# Reshaping a nanobody interface on a bacterial cupin

The target is a bacterial cupin type-2 domain-containing protein: MSDTDVIFRKAGGEFMPTTWGELNWKITGDGTPGAEMTFGTCRINPGERNQLHSHPDCEEILYVVSGDCEHKLGDALYRLEAGDAIRIPRNVRHWARALGTEPLFALIMFSSGARTAVNHEGEGAA

The starting nanobody is: QVQLQESGGGLVQPGGSLRLSCAASGTSENSYIDGWYRQAPGKERELVASISRFRLTMYAESVEGRFTISRDNVKNTLYLQMNSLKPEDTAMYYCRDSNTDSWGQGTQVTVSS

Computed backbone of the complex, before any changes:
Amino acid sequence: MSDTDVIFRKAGGEFMPTTWGELNWKITGDGTPGAEMTFGTCRINPGERNQLHSHPDCEEILYVVSGDCEHKLGDALYRLEAGDAIRIPRNVRHWARALGTEPLFALIMFSSGARTAVNHEGEGAA
Amino acid sequence: QVQLQESGGGLVQPGGSLRLSCAASGTSENSYIDGWYRQAPGKERELVASISRFRLTMYAESVEGRFTISRDNVKNTLYLQMNSLKPEDTAMYYCRDSNTDSWGQGTQVTVSS
């Protein structure tokens, strides 16, 4: 077992810039064979949000590290601040918006190593 | 510069299946073919499916559950398995290499009875 199987450094991962911010995938079933969850970080630029999307194959937890968040979950809107988390059930349409002048920075965790996204709104990464 | 070539399109009945392939020619060490797009007459080009290097996928709502994107990393070849085809899937299908911002010339898929 090598260090890269259990230690995931801040500089590593799959960095995916987006029009609204950035995703960084640290742990996936493909990148780390045997991993049963997907883990990464999400940064959303001030005033921006990601696209409306859902995950048919897993649930998600989003934990706010910093920034102020407006989170759509189904038909509801929630305000989240640093230290808060939201559970996003399978197939529920959702997005997150960064409020105020600071970026939203969050941890995102999925109950599958091979999570899929279904886009319900325009192009872009989820 | 890299050139992308789609194949596997054609005429098929509703409910049928097709498998699209996209391969690179030319030389580029940065080539990574990662997405399928489509454009029907009179419509804007839309993302159909994409796949990350860690095989995380995204699908358009209209194709979820019917289409499957995959790739062969050794051959740098991208695939789209299209099942349960509907007339609404009729379009020119393009592959894209997001690293080089390159597009293929397209392969026509026509679903009609």

The site includes target strand residues E14, W25 and T116 to N119, along with loop residues such as T28, D30 and A114. The nanobody binds mainly through CDR2, which holds all the substituted positions from 52 to 59. Numbering is sequential along each chain, and residues belong to the binder unless marked as the target's.

All structures and effects on binding are computed by a structure prediction model, not measured. Each design modifies the reference, the best sequence so far, which changes only where stated.

## Design 1: L56W and M58Y

L56 rests against target W25, T28 and A114, and M58 against target A117 and N119. With both made aromatic, computed binding goes down sharply. No reliable pose emerges; either ring may be too bulky.

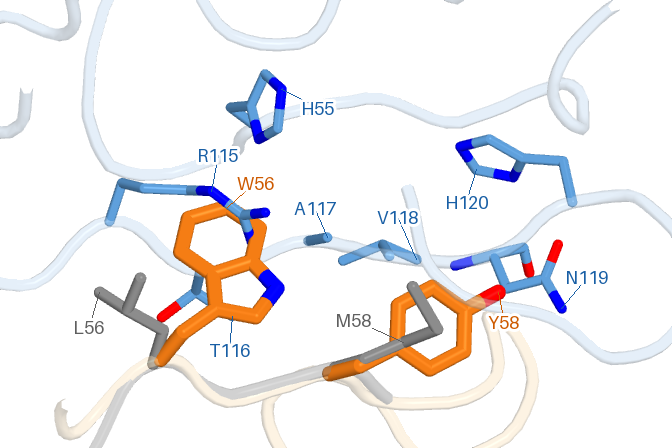
L56W and M58Y overlaid on the reference pose near target R115 to H120, with old side chains gray, new ones orange and target residues blue. In every panel, a dashed line is a polar contact in that particular model; the text counts only contacts that most of the models share.

## Design 2: S52T and Y59I

S52 hydrogen-bonds to target E14. Y59 touches target T116 and pairs its backbone with target A117 and N119. Computed binding goes up, making this the reference.

These hydrogen bonds survive, although T57 loses one to target T116. I59 and M58 now touch target V118, and M58 reaches target Q51. Both new residues are β-branched and may favor an extended backbone, but their contributions cannot be separated.

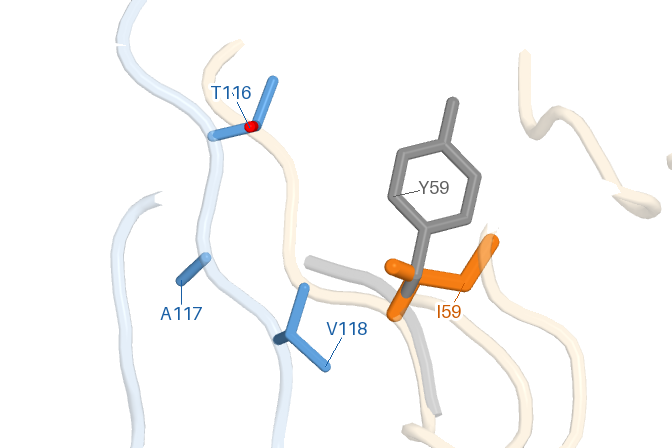
Y59I beside target T116, A117 and V118.

## Design 3: L56V

Valine shortens the side chain lying against target W25, T28 and A114. Computed binding goes down steeply, and the pose becomes uncertain. Valine probably cannot reach far enough to fill this patch.

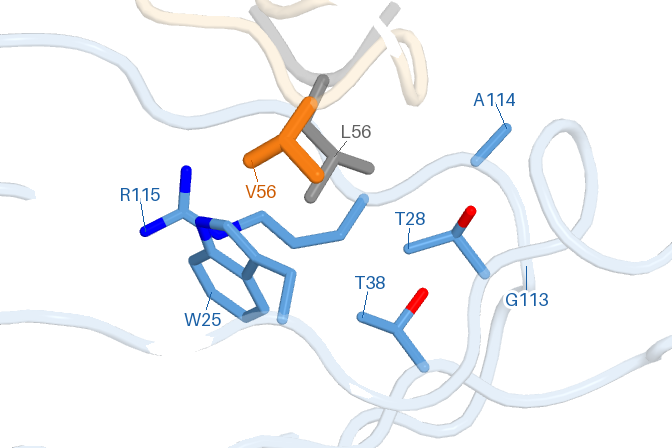
L56V near target W25, T28, T38 and A114.

## Design 4: T52M and R53L

T52 and the backbone of R53 hydrogen-bond to target E14. The pair sends computed binding far down, leaving no dependable pose. Methionine lacks threonine's hydroxyl, a plausible cause, though leucine may contribute.

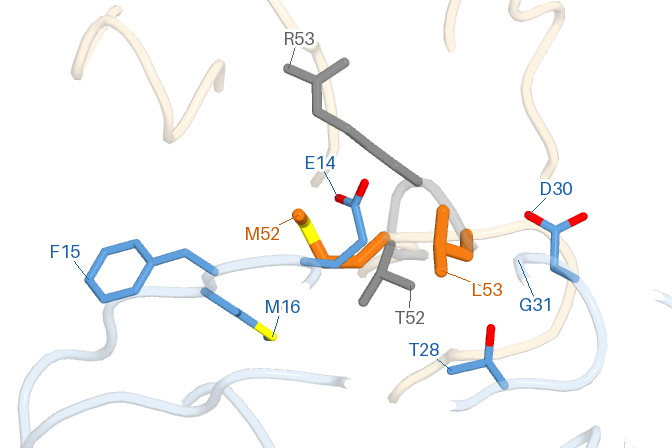
T52M and R53L near target E14, F15 and M16.

## Design 5: I59P

I59 touches target V118 and makes backbone hydrogen bonds with target A117 and N119. Computed binding goes down heavily, with no credible placement. Proline has no amide hydrogen and probably disrupts the strand pairing.

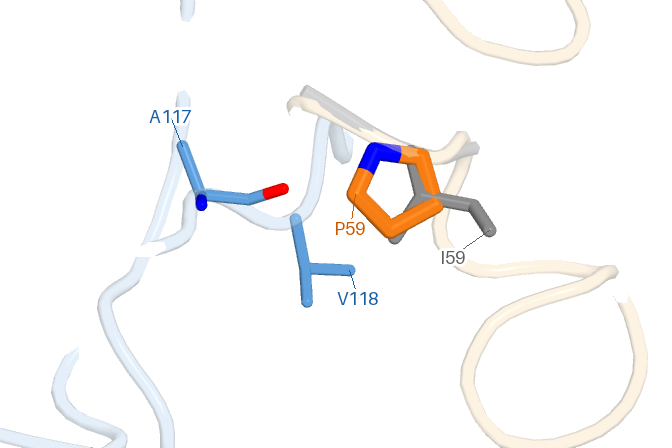
I59P overlaid on the reference pose beside target A117 and V118.

## Design 6: F54P and L56R

F54 lies against target E14, T28 and G31, with a backbone bond to that glutamate; L56 occupies the target W25 patch. Computed binding goes far down, and the model cannot settle on a pose. Proline may distort the loop, or arginine may bury a charge.

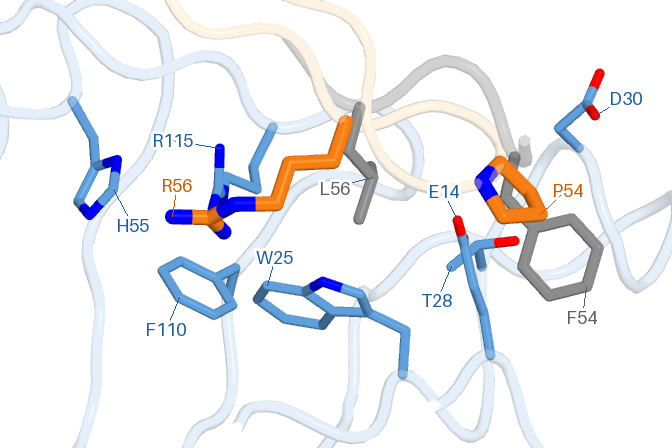
F54P and L56R overlaid on the reference pose near target E14, W25 and T28.

## Design 7: T52Y and L56V

T52 bonds to target E14, while L56 contacts target W25, T28 and A114. Again computed binding goes down sharply, without a trustworthy pose. L56V does this alone, so tyrosine's effect remains unknown.

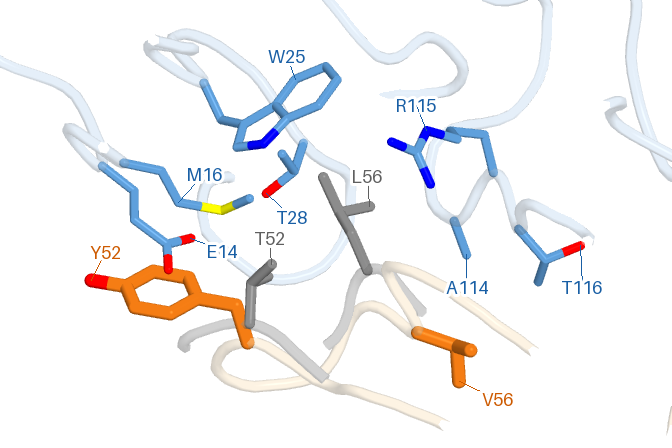
T52Y and L56V overlaid on the reference pose near target E14, W25 and A114.

## Design 8: M58L

M58 spans target Q51 and A117 to N119. With leucine, computed binding goes down.

L58 keeps target A117 and N119 and adds target G124, but loses target Q51 and V118. Although L47 gains contact with target E123, T57 loses its backbone bond to target R115. Methionine's longer, flexible chain probably fits better.

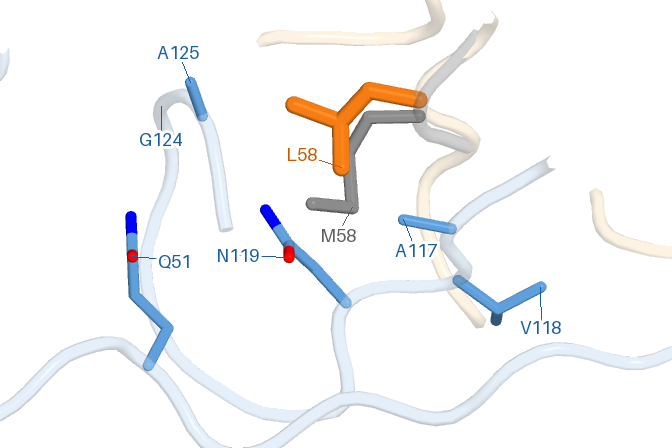
M58L near target Q51, A117 to N119 and G124.

## Design 9: T57F

T57 bonds through its backbone to target R115 and A117. Computed binding goes down by a wide margin. F57 keeps both bonds and touches target T116, while M58 loses target Q51. These modest shifts do not explain so large a drop.

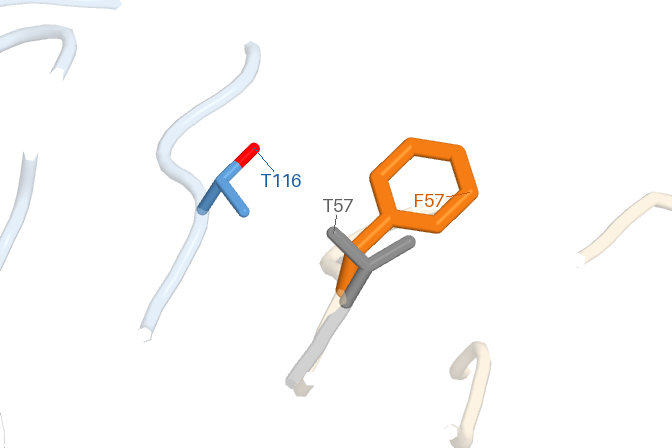
T57F beside target T116.

## Design 10: F54W and I59V

F54 contacts target E14, T28 and G31; I59 pairs with the target strand and touches target V118. Here computed binding goes down.

V59 preserves those contacts, though M58 loses target V118. W54 adds target G13 and W25 but gives up the backbone bond to target E14. The larger ring may displace the loop, although neither substitution is tested alone.

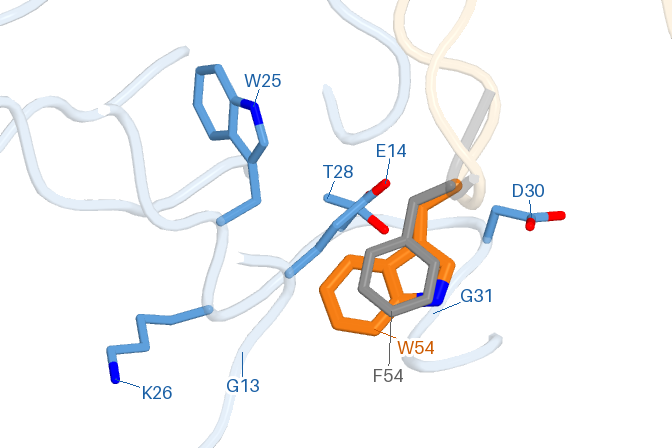
F54W near target G13, E14, W25, T28 and G31.

## Design 11: R53H

R53 holds target E14 through a backbone hydrogen bond. Computed binding stays about level, so the reference stands. H53 retains the bond and leans against the glutamate, suggesting that arginine's charge is dispensable.

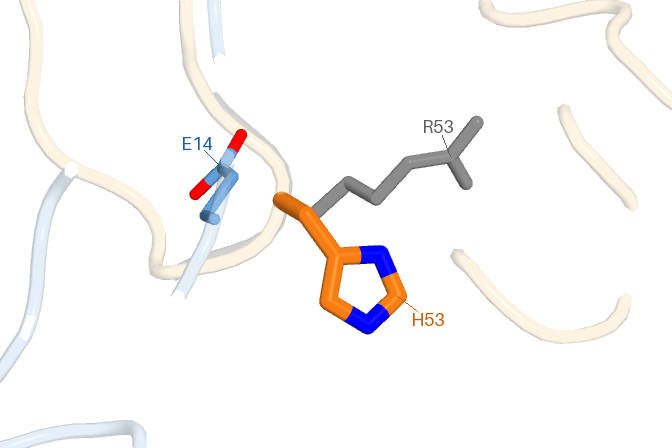
R53H beside target E14.

## Design 12: T52R and R55H

T52 bonds to target E14, and R55 forms a salt bridge with target D30. Computed binding goes down steeply, and no convincing pose remains. Crowding at 52 or loss of the salt bridge could be responsible.

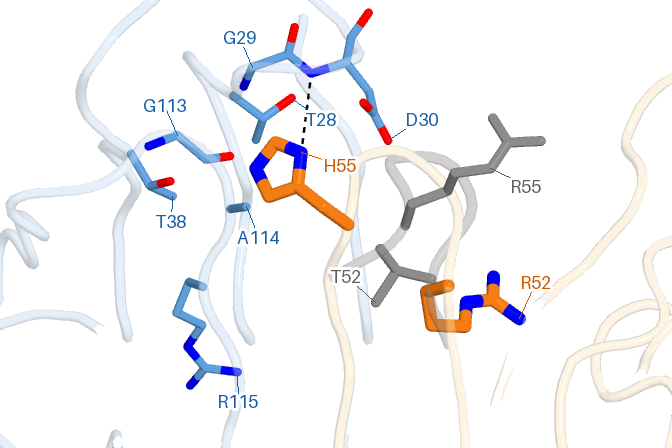
T52R and R55H near target T28, D30 and R115.

## Design 13: S98A

S98, in CDR3, has no persistent contact with the target. Computed binding goes up, and this design becomes the reference.

A98 makes no steady contact either. Elsewhere, Y32 gains a hydrogen bond to target E14, M58 trades target V118 for target H53, and R55 loses its packing on target D30. The benefit is presumably indirect, perhaps through loop conformation.

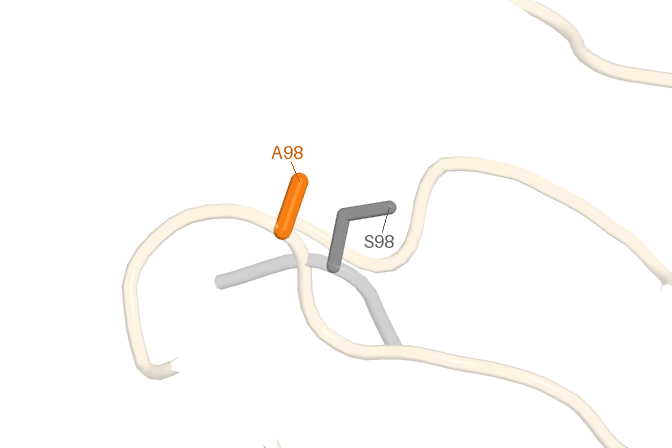
S98A, with no target residue close enough to draw.

## Design 14: F54H

In this reference, F54 rests on target E14, T28 and G31. Histidine makes computed binding go up and is carried forward.

H54 keeps these neighbors, adds target D30 and makes a backbone bond to target E14. A smaller, polar ring probably suits the space between two acidic residues.

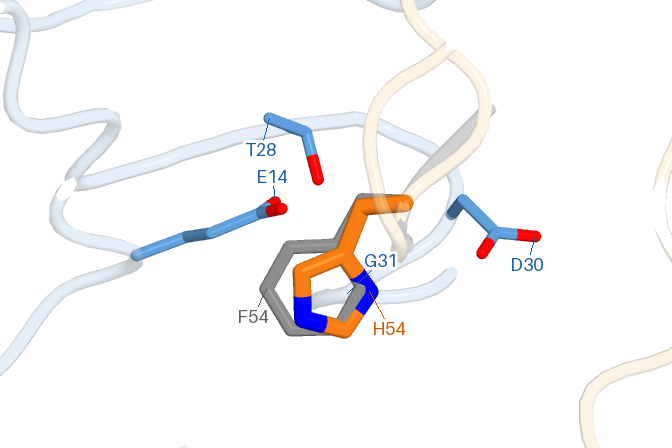
F54H among target E14, T28, D30 and G31.

## Design 15: R53I, R55H and N99Q

R53 contacts target E14, R55 forms its salt bridge with target D30, and N99 in CDR3 grazes target P17. Computed binding goes up, and all three enter the reference.

I53 keeps the backbone bond, H55 hydrogen-bonds to target D30, and Q99 brushes target F15 and P17. Y32 gains packing on target E14 and P17, while I59 loses target V118. No single substitution can be credited, but histidine's acceptance at 55 points to T52R as the likelier problem in design 12.

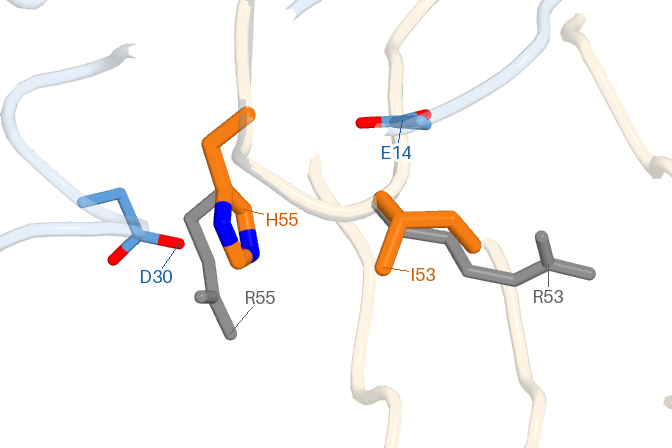
R53I and R55H beside target E14 and D30.

## Design 16: Y32N, L56F and Q99V

Y32, in CDR1, bonds to target E14 and covers target M16 and P17. L56 contacts target W25, T28, T38 and A114, while Q99 skims target F15 and P17. Computed binding goes far down.

N32 and V99 make no lasting contacts. F56 keeps its neighbors and adds target R115, but H55 loses its bond to target D30. Removing tyrosine's ring and crowding position 56 may both contribute.

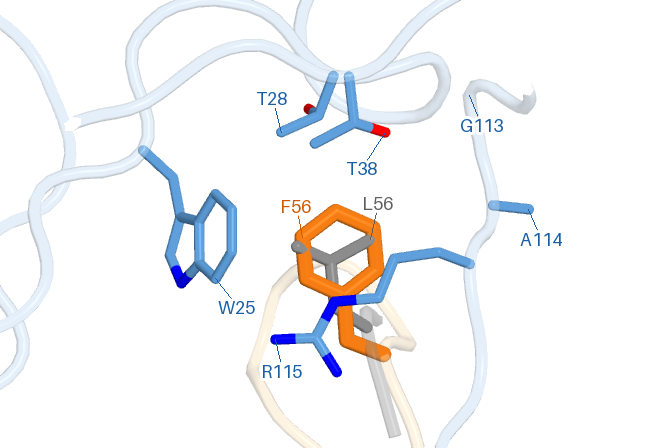
L56F near target W25, T28, T38, A114 and R115.

## Design 17: L56W

Tryptophan alone replaces the leucine against target W25, T28, T38 and A114. Computed binding goes down sharply, with no reliable pose. Together with the valine result, this suggests a space closely matched to leucine.

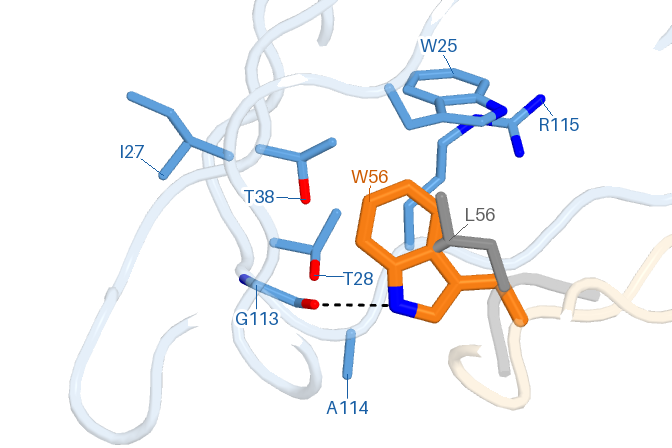
L56W near target W25, I27, T28 and T38.

## Design 18: L56F and I59V

L56 fills the same patch, and I59 pairs with target A117 and N119. Computed binding goes down heavily, leaving the placement uncertain. Phenylalanine is the likelier cause, since V59 preserves strand pairing in design 10.

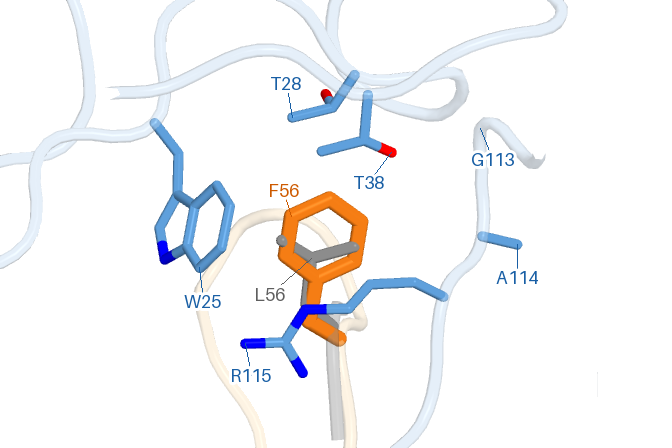
L56F near target W25, T28, T38 and A114.

## Design 19: H54F, L56R and T57A

H54 bonds to target E14 and D30, L56 lies against target W25, and the T57 backbone bonds to target R115 and A117. Computed binding goes far down, without a dependable pose. H54F reverses a gain and L56R puts charge on a largely nonpolar patch, but individual effects are unresolved.

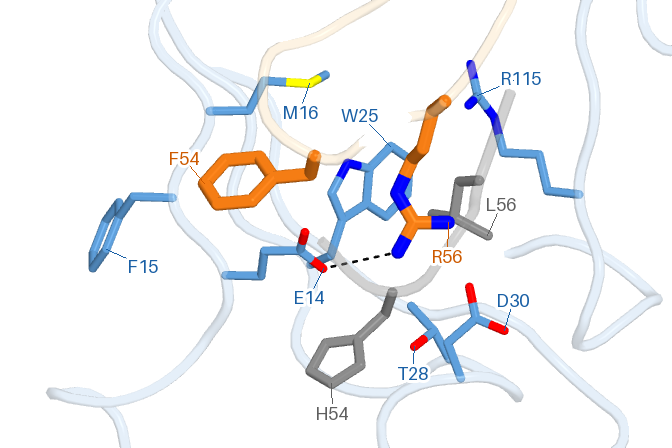
H54F and L56R near target E14, W25, T28 and D30.

## What the predictions favor

Design 15 is the best overall, with a confidently modelled interface and computed binding far above the start. It carries S52T, R53I, F54H, R55H, Y59I, S98A and N99Q.

Its sequence is: QVQLQESGGGLVQPGGSLRLSCAASGTSENSYIDGWYRQAPGKERELVASITIHHLTMIAESVEGRFTISRDNVKNTLYLQMNSLKPEDTAMYYCRDAQTDSWGQGTQVTVSS

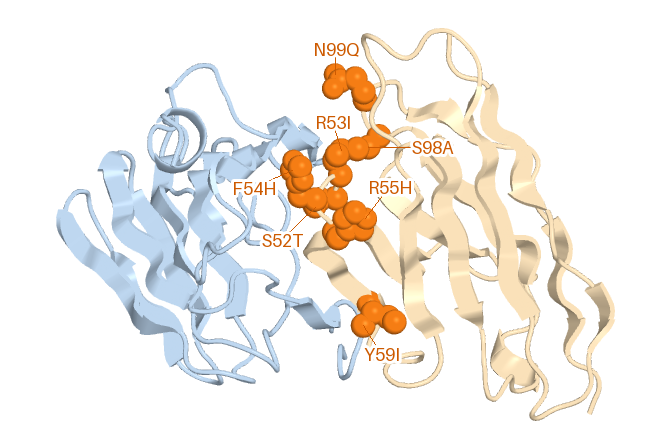
The final complex, with the target pale blue, the binder pale orange and side chains differing from the start as orange spheres.

The predictions favor an extended CDR2 whose backbone at 57 and 59 bonds to target R115, A117 and N119. Threonine suits 57, flexible methionine suits 58, and isoleucine serves at 59. Framework E61 continues the interface through a salt bridge to target R93, with E64 resting on target V118.

Leucine at 56 appears essential against target W25, T28, T38 and A114: every design replacing it has much lower computed binding. Around target E14 and D30, the favored arrangement is tyrosine at 32, a small hydroxyl side chain at 52 and histidine at 54, with histidine also accepted at 55. Position 53 bonds through its backbone and tolerates varied side chains. Away from the contact surface, alanine is preferred to serine at 98.

The results argue against proline in the paired strand, bulky residues at 52 or 57, and any assumption that a larger side chain will improve predicted binding simply by touching more of the target.